# Side-chain swaps in a nanobody designed against Frankiaceae thioredoxin

Target, thioredoxin from Frankiaceae: MSSTPSPAGVVTAPAGQVVTVTDRSFADLVLDSQVPVLVDFWAEWCPPCRMMAPVLDRIAADYAGRLVVASLNCDEQPQTARTYGVLAMPTFKIFRGGEPVASVVGARSGAAMRKLLDEHL

Starting nanobody, numbered sequentially along the chain: EVQLQASGGGLVQAGGSLRLSCAASGSLGPGYILAWYRQSPGKERELVAKSFEKLTKYADSVKGRFTISNDAAKNTVDLQMNSLKPEDTAVYYCNAEIFYFEGDEFVEKDVWGQGTQVTVSS

This is the structural model for those sequences.
């Protein structure tokens, strides 16, 4: 679960891993993505958020090439959380073509998450 | 089933200190919050302090006087109580909120320890 910074500010991550995004990188990594992006909006005081990490790791691996899984810490990245109206944690939003096309609140099983993702790929 | 064992209560004079300890009998799983609550006679049980990973939160009435600490190696959560006042007299309870998946269902479960009496004399 890591990414390697690239020259000129381009963030790269190994295929099939969750990508950390920030207020600064959100447009490049999520809005401009050529495939759908599942964004995990999470916070530090959030045990359900912590439980979702391994679920999302597995989804990122299984959906490599068809989906990007992105992780955004709302305690550190308040502009994006505000822009998309994120009020409860965790919140998951699917972006496609630069627009949010689905949004769900709360932790859920990998099976439930995959069902939602398959409806939007 | 995880059980919580609280200890360290007793009688102390105002201005004194006590350290409460809570030991968990087994794994709390991937997601949990550890907390101390207290209940005075005639009052509702109230949160005193809680700990999640390295984060802590305190009731206003105990800030600066009480410190919660989590020792994952010993599987304990302690409450150091300094500058005790008669109004701190209460039964103190250790609590764990445990979060897990049971199949596709997201589950939250509360586990409570037995109370330990703290009495602060004037």
């Amino acid at each position: 679960m890591s990414s390697t910074p690239s020259p000129a500010g381009v963030v790269t991550a190994p295929a099939g891993q969750v990508v950390t995004v920030t207020d600064r990188s959100f447009a490049d990594l999520v809005l401009d993505s050529q495939v759908p992006v599942l964004v995990d909006f999470w916070a530090e005081w959030c045990p359900p958020c912590r439980m979702m990490a391994p679920v999302l790791d597995r989804i990122a691996a299984d959906y490599a090439g068809r989906l990007v899984v992105a992780s955004l810490n709302c305690d550190e990245q308040p502009q994006t959380a505000r822009t998309y109206g994120v009020l409860a944690m965790p919140t998951f939003k699917i972006f496609r073509g630069g627009e949010p096309v689905a949004s769900v609140v709360g932790a859920r099983s990998g099976a439930a998450m995959r069902k939602l993702l398959d409806e939007h790929l | 089933e995880v059980q919580l064992q609280a200890s360290g209560g007793g009688l102390v004079q105002a201005g004194g200190s006590l350290r409460l300890s809570c030991a968990a009998s087994g794994s709390l799983g991937p997601g949990y919050i550890l907390a101390w609550y207290r209940q005075s006679p005639g009052k509702e049980r109230e949160l005193v302090a809680k700990s999640f990973e390295k984060l802590t939160k305190y009731a206003d009435s105990v800030k600066g006087r009480f410190t919660i600490s989590n020792d994952a190696a010993k599987n304990t959560v302690d409450l150091q109580m300094n500058s005790l006042k008669p109004e701190d007299t209460a039964v103190y309870y250790c609590n764990a909120e445990i979060f897990y998946f049971e199949g596709d269902e997201f589950v939250e479960k509360d586990v409570w320890g037995q109370g330990t009496q703290v009495t602060v004399s004037s």

All structures and binding outcomes here are computed predictions, and none has been tested by experiment.

## Round 1: p.Phe52Val + p.Leu55Val + p.Tyr100Trp

Predicted affinity for the p.Phe52Val + p.Leu55Val + p.Tyr100Trp variant falls far below that of the starting design. In the starting binder's CDR2 loop, Phe52 lies against target Glu44, Trp45, Cys46, Pro47 and Arg50, and Leu55 against target Glu44 and Trp45. Tyr100, in CDR3, only grazes target Met51. The variant cannot be placed reliably, perhaps because the shorter valines cover too little of this patch. The starting design remains the running best.

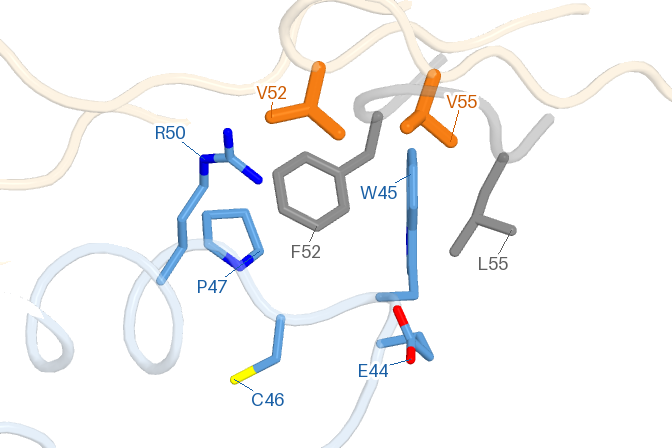
Binder swaps p.Phe52Val + p.Leu55Val, with old side chains in gray, new ones in orange, and target Glu44, Trp45, Cys46, Pro47 and Arg50 in blue. In every panel, a dashed line is a polar contact in that particular model; the text counts only contacts that most of the models share.

## Round 2: p.Phe52Leu + p.Phe99Trp + p.Phe106Leu

Our model suggests that p.Phe52Leu + p.Phe99Trp + p.Phe106Leu enhances recognition of the target. In CDR3, Trp99 keeps the old ring's contacts with target Pro47 and Pro48 and also reaches Met51. Binder Leu52 gives up target Glu44 and Cys46, binder Leu106 gives up target Ala107, and binder Asp104 retains only its hydrogen bond to target Ser109. Wider nonpolar coverage at 99 may outweigh these losses, although no swap is isolated. All three are carried forward.

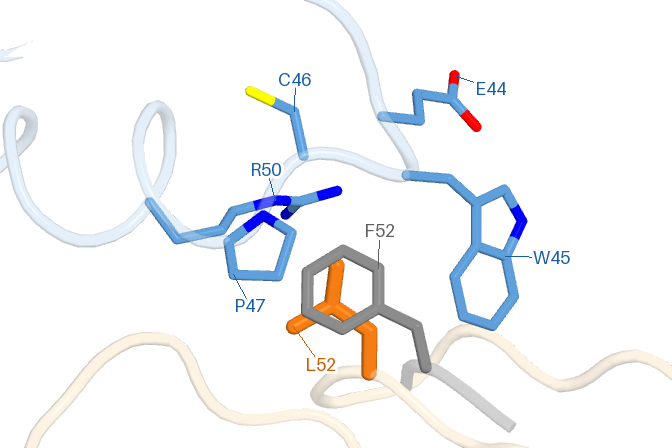
Binder swap p.Phe52Leu beside target Trp45, Pro47 and Arg50.

## Round 3: p.Trp99Leu + p.Tyr100Leu + p.Phe101Ile

Applied to the running best, p.Trp99Leu + p.Tyr100Leu + p.Phe101Ile yields a binder predicted to be looser. Binder Leu99 no longer reaches target Met51, binder Ile101 loses target Ala107, and binder Leu100 makes no lasting contact. Binder Leu106 also slips off target Pro48. Aliphatic chains may cover this surface less well than the broad rings they replace.

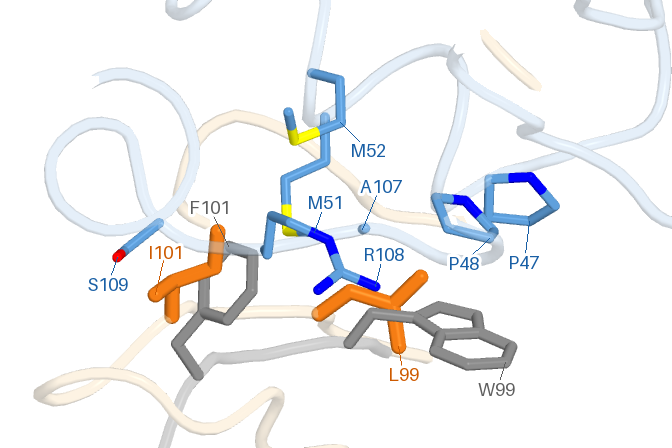
Binder swaps p.Trp99Leu + p.Phe101Ile with target Pro47, Pro48, Met51 and Ala107 to Ser109.

## Round 4: p.Lys57Phe + p.Gly103Tyr + p.Leu106His

Predicted affinity for the p.Lys57Phe + p.Gly103Tyr + p.Leu106His variant drops sharply. Beforehand, binder Lys57 rests on target Trp45, binder Gly103 brushes target Ser109, and binder Leu106 covers target Pro48 and Met51. The variant has no dependable modelled position, so any explanation is tentative. Polar histidine may suit that nonpolar patch poorly, or replacing flexible glycine may distort CDR3.

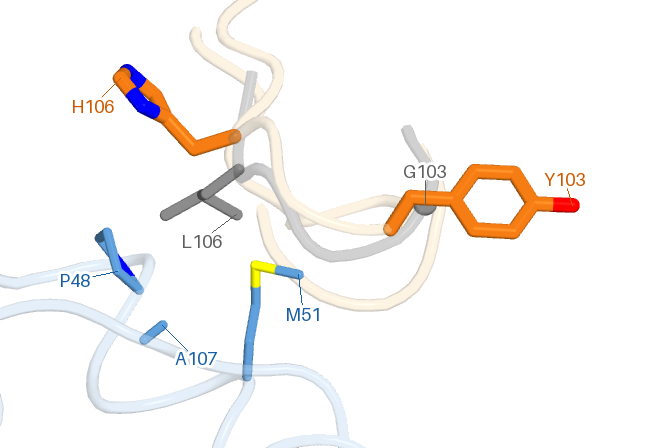
Binder swaps p.Gly103Tyr + p.Leu106His, overlaid on the earlier design's pose, with target Pro48, Met51 and Ala107.

## Round 5: p.Ser51Asp + p.Leu52Tyr + p.Leu55Ser

Our model suggests that p.Ser51Asp + p.Leu52Tyr + p.Leu55Ser severely hinders recognition. In the running best, Leu52 and Leu55 both press against target Trp45, which binder Ser51 only skims. No convincing complex emerges for the variant. Adding a charge and hydroxyl groups around the target's indole ring plausibly spoils a hydrophobic contact.

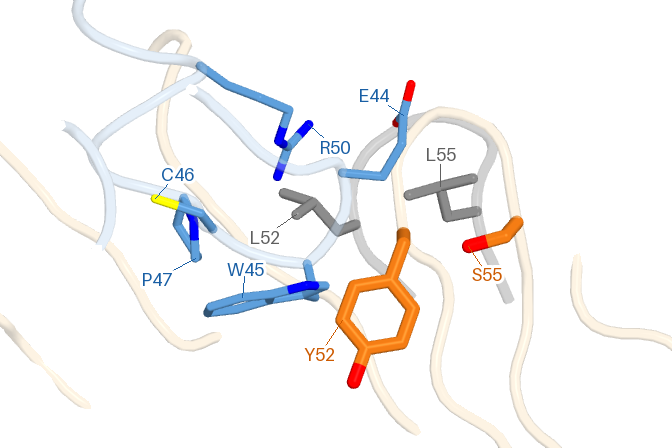
Binder swaps p.Leu52Tyr + p.Leu55Ser near target Glu44, Trp45, Pro47 and Arg50.

## Round 6: p.Ile33Leu + p.Lys50His + p.Leu52Ile

Introducing p.Ile33Leu + p.Lys50His + p.Leu52Ile yields a binder predicted to be roughly equivalent to the running best. Each new side chain keeps its predecessor's partners: target Trp45 and Pro47 for Leu33 in CDR1, target Trp45 for binder His50, and target Trp45, Pro47 and Arg50 for binder Ile52. Binder Leu106 trades target Pro48 for Ala107. Largely preserved packing fits the outcome, and the swaps are not kept.

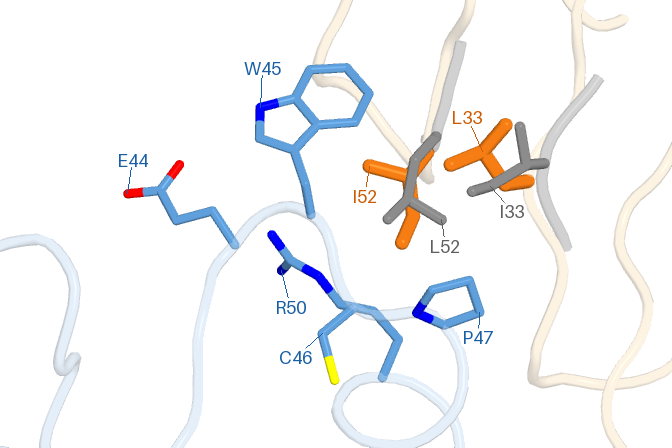
Binder swaps p.Ile33Leu + p.Leu52Ile with target Trp45, Pro47 and Arg50.

## Round 7: p.Trp99Tyr

Predicted affinity for the p.Trp99Tyr variant goes up. Binder Tyr99 touches target Pro47, Pro48 and Met51, just as tryptophan does, while binder Leu106 gains target Ala107. Aromatic faces generally stack well on proline rings, and the smaller tyrosine may do so while letting the rest of CDR3 settle closer. This variant becomes the running best.

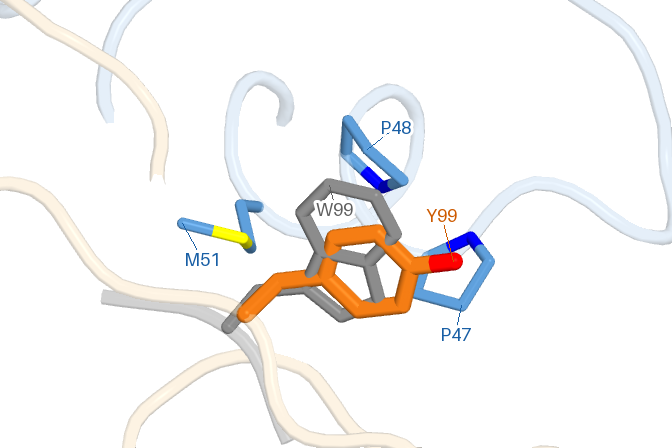
Binder swap p.Trp99Tyr beside target Pro47, Pro48 and Met51.

## Round 8: p.Leu52Met + p.Phe101Asn + p.Asp104Phe

Our model suggests that p.Leu52Met + p.Phe101Asn + p.Asp104Phe greatly impairs recognition. Binder Phe101 spans target Met51, Ala107, Arg108 and Ser109, a surface that asparagine hardly reaches. Binder Phe104 meets target Ala112 but forfeits the aspartate's hydrogen bond to target Ser109. Since binder Met52 keeps the leucine's contacts and adds target Cys46, the CDR3 losses are the likelier cause.

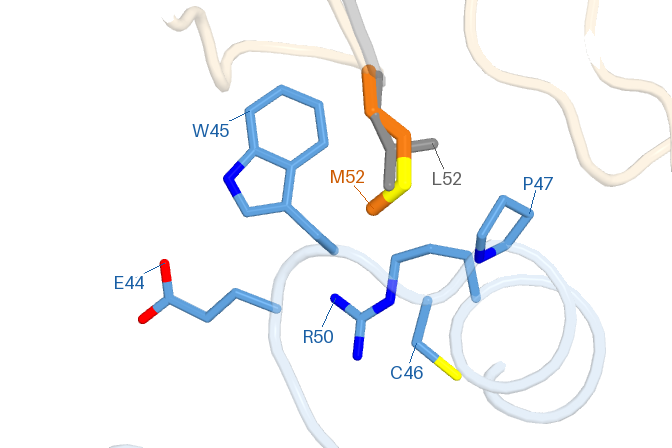
Binder swap p.Leu52Met with target Trp45, Cys46, Pro47 and Arg50.

## Round 9: p.Leu52Asp + p.Leu55Phe + p.Tyr100Ile

Applied to the running best, p.Leu52Asp + p.Leu55Phe + p.Tyr100Ile is expected to yield a much looser binder. The replaced leucines both contact target Trp45, whereas binder Tyr100 is peripheral. The variant's placement is too uncertain to assign new contacts. Burying aspartate against target Trp45 and Pro47 would probably be costly, even with target Arg50 nearby, and the bulkier binder Phe55 may also fit poorly.

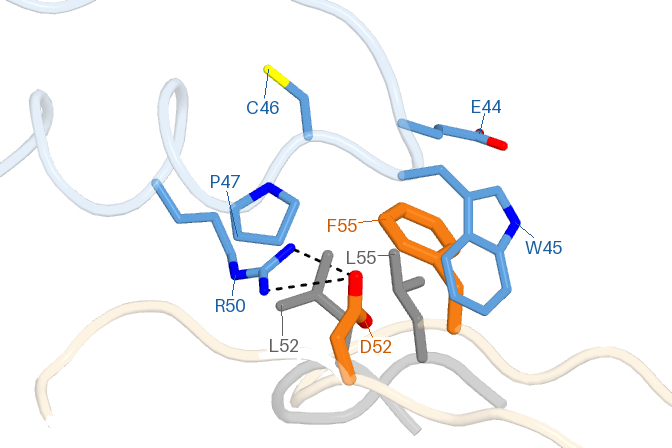
Binder swaps p.Leu52Asp + p.Leu55Phe near target Glu44, Trp45, Pro47 and Arg50.

## Round 10: p.Gly31Val

Predicted affinity for the p.Gly31Val variant stays about the same. In CDR1, Gly31 makes only glancing contact with target Pro47 and Met51, while valine sits against both and against target Arg50. Binder Leu106 loses target Ala107, which may offset the added packing. The running best is unchanged.

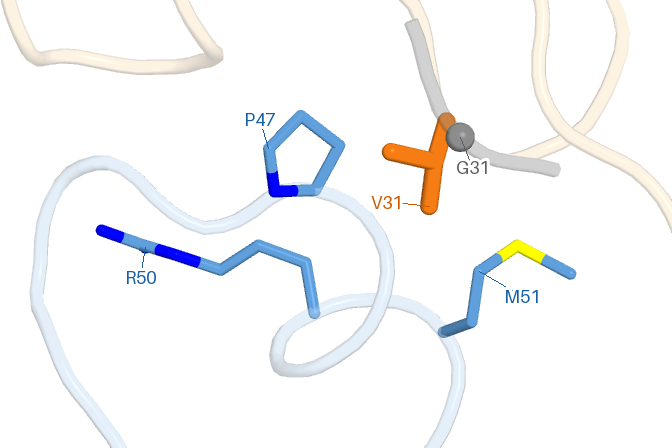
Binder swap p.Gly31Val beside target Pro47, Arg50 and Met51.

## Round 11: p.Tyr99His

Our model suggests that p.Tyr99His hinders recognition of the target. Binder His99 holds target Pro47 and Met51 but loses Pro48, and binder Leu106 parts from target Ala107. The smaller, more polar ring seems less able to span the adjacent prolines, and tyrosine stays.

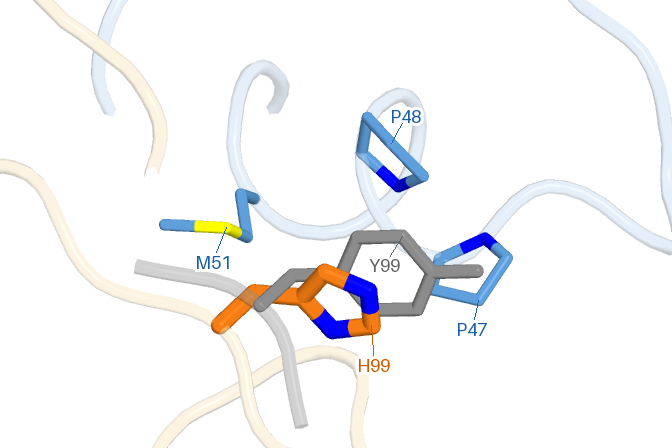
Binder swap p.Tyr99His with target Pro47, Pro48 and Met51.

## Round 12: p.Leu52Val + p.Tyr99Phe + p.Phe101Glu

Introducing p.Leu52Val + p.Tyr99Phe + p.Phe101Glu yields a binder predicted to be far looser. With no trustworthy bound arrangement, only the earlier contacts offer clues. Binder Glu101 puts a charge where a ring covers target Met51 and Ala107, and nearby target Arg108 apparently does not compensate. Binder Val52 also offers target Trp45 a shorter side chain. The effect of removing the hydroxyl from binder Tyr99 cannot be separated out.

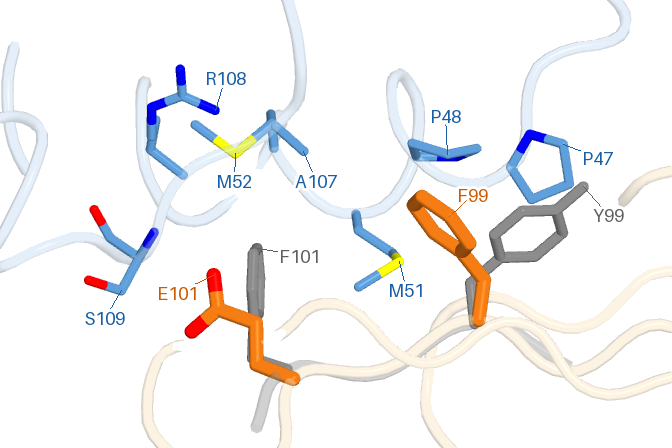
Binder swaps p.Tyr99Phe + p.Phe101Glu, overlaid on the earlier design's pose, with target Pro47, Pro48, Met51 and Ala107 to Ser109.

## Round 13: p.Pro30Ala + p.Glu53His + p.Leu55Arg

Predicted affinity for the p.Pro30Ala + p.Glu53His + p.Leu55Arg variant goes down. In CDR1, Ala30 loses most of proline's contact with target Met51. In CDR2, His53 makes a hydrogen bond to target Arg50 in place of glutamate's salt bridge. Binder Arg55 forms a new salt bridge with target Glu44, and binder Leu52 gains target Cys46, but these additions appear not to repay the losses.

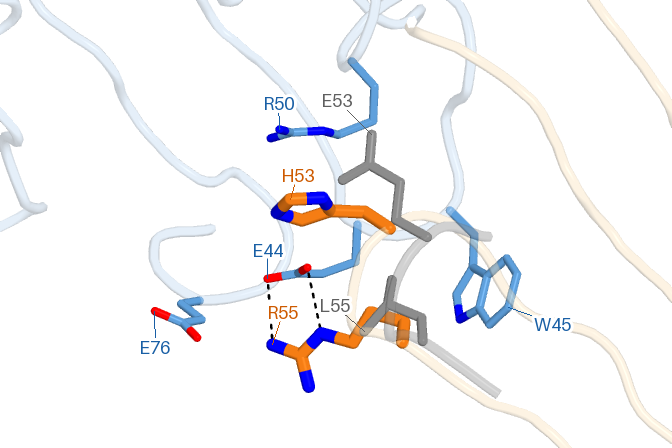
Binder swaps p.Glu53His + p.Leu55Arg with target Glu44, Trp45, Arg50 and Glu76.

## Round 14: p.Gly31Val + p.Leu52Phe + p.Tyr100Asn

Our model suggests that p.Gly31Val + p.Leu52Phe + p.Tyr100Asn improves recognition. Binder Val31 again covers target Pro47, Arg50 and Met51, although binder Pro30 loses that methionine. The restored binder Phe52 adds target Cys46 to the leucine's contacts, and binder Asn100, like tyrosine, only grazes target Met51. Because the valine alone is neutral in round 10, the gain presumably comes from the other swaps or from the combination. All three enter the running best.

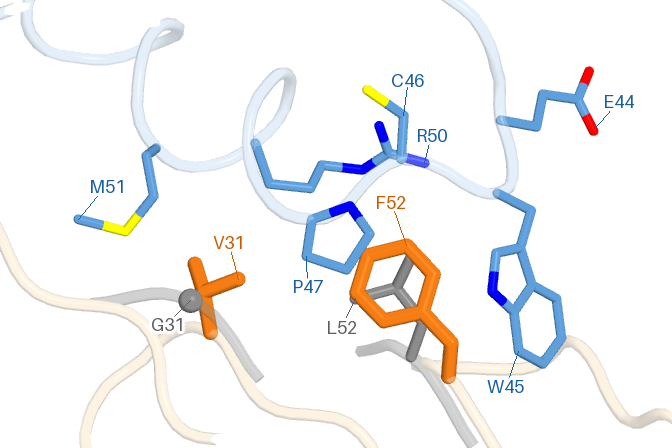
Binder swaps p.Gly31Val + p.Leu52Phe with target Trp45, Cys46, Pro47, Arg50 and Met51.

## Round 15: p.Ser51Arg + p.Phe52Leu + p.Tyr99Thr

Applied to the running best, p.Ser51Arg + p.Phe52Leu + p.Tyr99Thr yields a binder modelled as looser. Binder Leu52 keeps only target Trp45, binder Thr99 loses target Pro48, and binder Arg51 remains as marginal as serine. Target Met51 regains binder Pro30 but loses binder Leu106. Removing both rings probably leaves the target's prolines poorly covered, and the swaps are discarded.

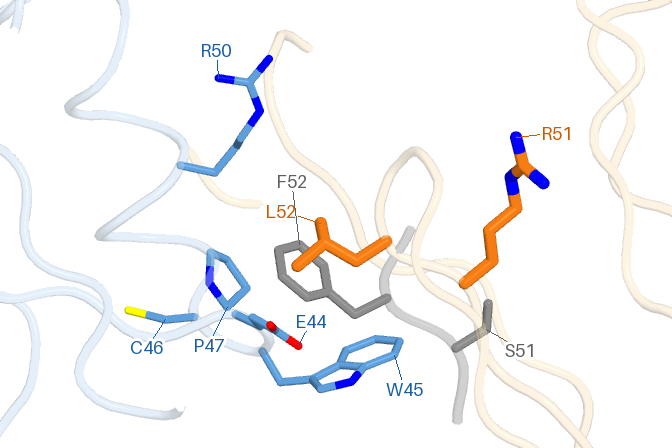
Binder swaps p.Ser51Arg + p.Phe52Leu near target Trp45, Cys46, Pro47 and Arg50.

## Combined swaps: p.Gly31Val + p.Phe99Tyr + p.Tyr100Asn + p.Phe106Leu

The overall best design comes from round 14. It is predicted to bind far better than the starting nanobody, and its interface is modelled with confidence.

Final sequence: EVQLQASGGGLVQAGGSLRLSCAASGSLGPVYILAWYRQSPGKERELVAKSFEKLTKYADSVKGRFTISNDAAKNTVDLQMNSLKPEDTAVYYCNAEIYNFEGDELVEKDVWGQGTQVTVSS

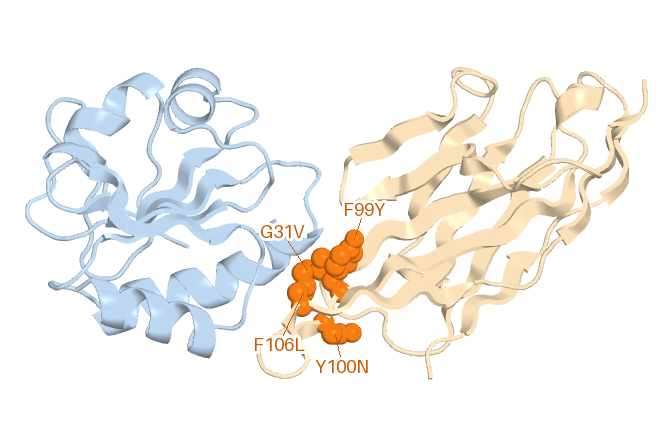
The whole final complex, with the target in pale blue, the binder in pale orange, and side chains that differ from the start as orange spheres.

## What this target wants from a binder

The predictions favor aromatic and aliphatic coverage of target Trp45, Pro47, Pro48 and Met51. The clearest evidence concerns binder position 99, where single swaps put tyrosine ahead of both tryptophan and histidine over the prolines.

The other preferences rest mainly on combined swaps and are less certain. Around target Trp45, the predictions favor a sizeable nonpolar residue at binder position 52, with phenylalanine in the best design and leucine or isoleucine tolerated, supported by binder Leu55, Lys50 and Lys57. Binder Val31 and Ile33 add contact with target Pro47, while binder Phe101 and Leu106 bridge target Met51 and the loop at Ala107. Favored polar contacts join binder Glu53 to target Arg50 and binder Asp104 to target Ser109. Binder position 100 needs no ring.

The predictions argue against combinations that put valine or a polar group at binder position 52, replace binder Leu55 or Phe101, or remove the ring at 99. An extra contact or salt bridge does not by itself raise predicted affinity when existing interactions are lost along the way.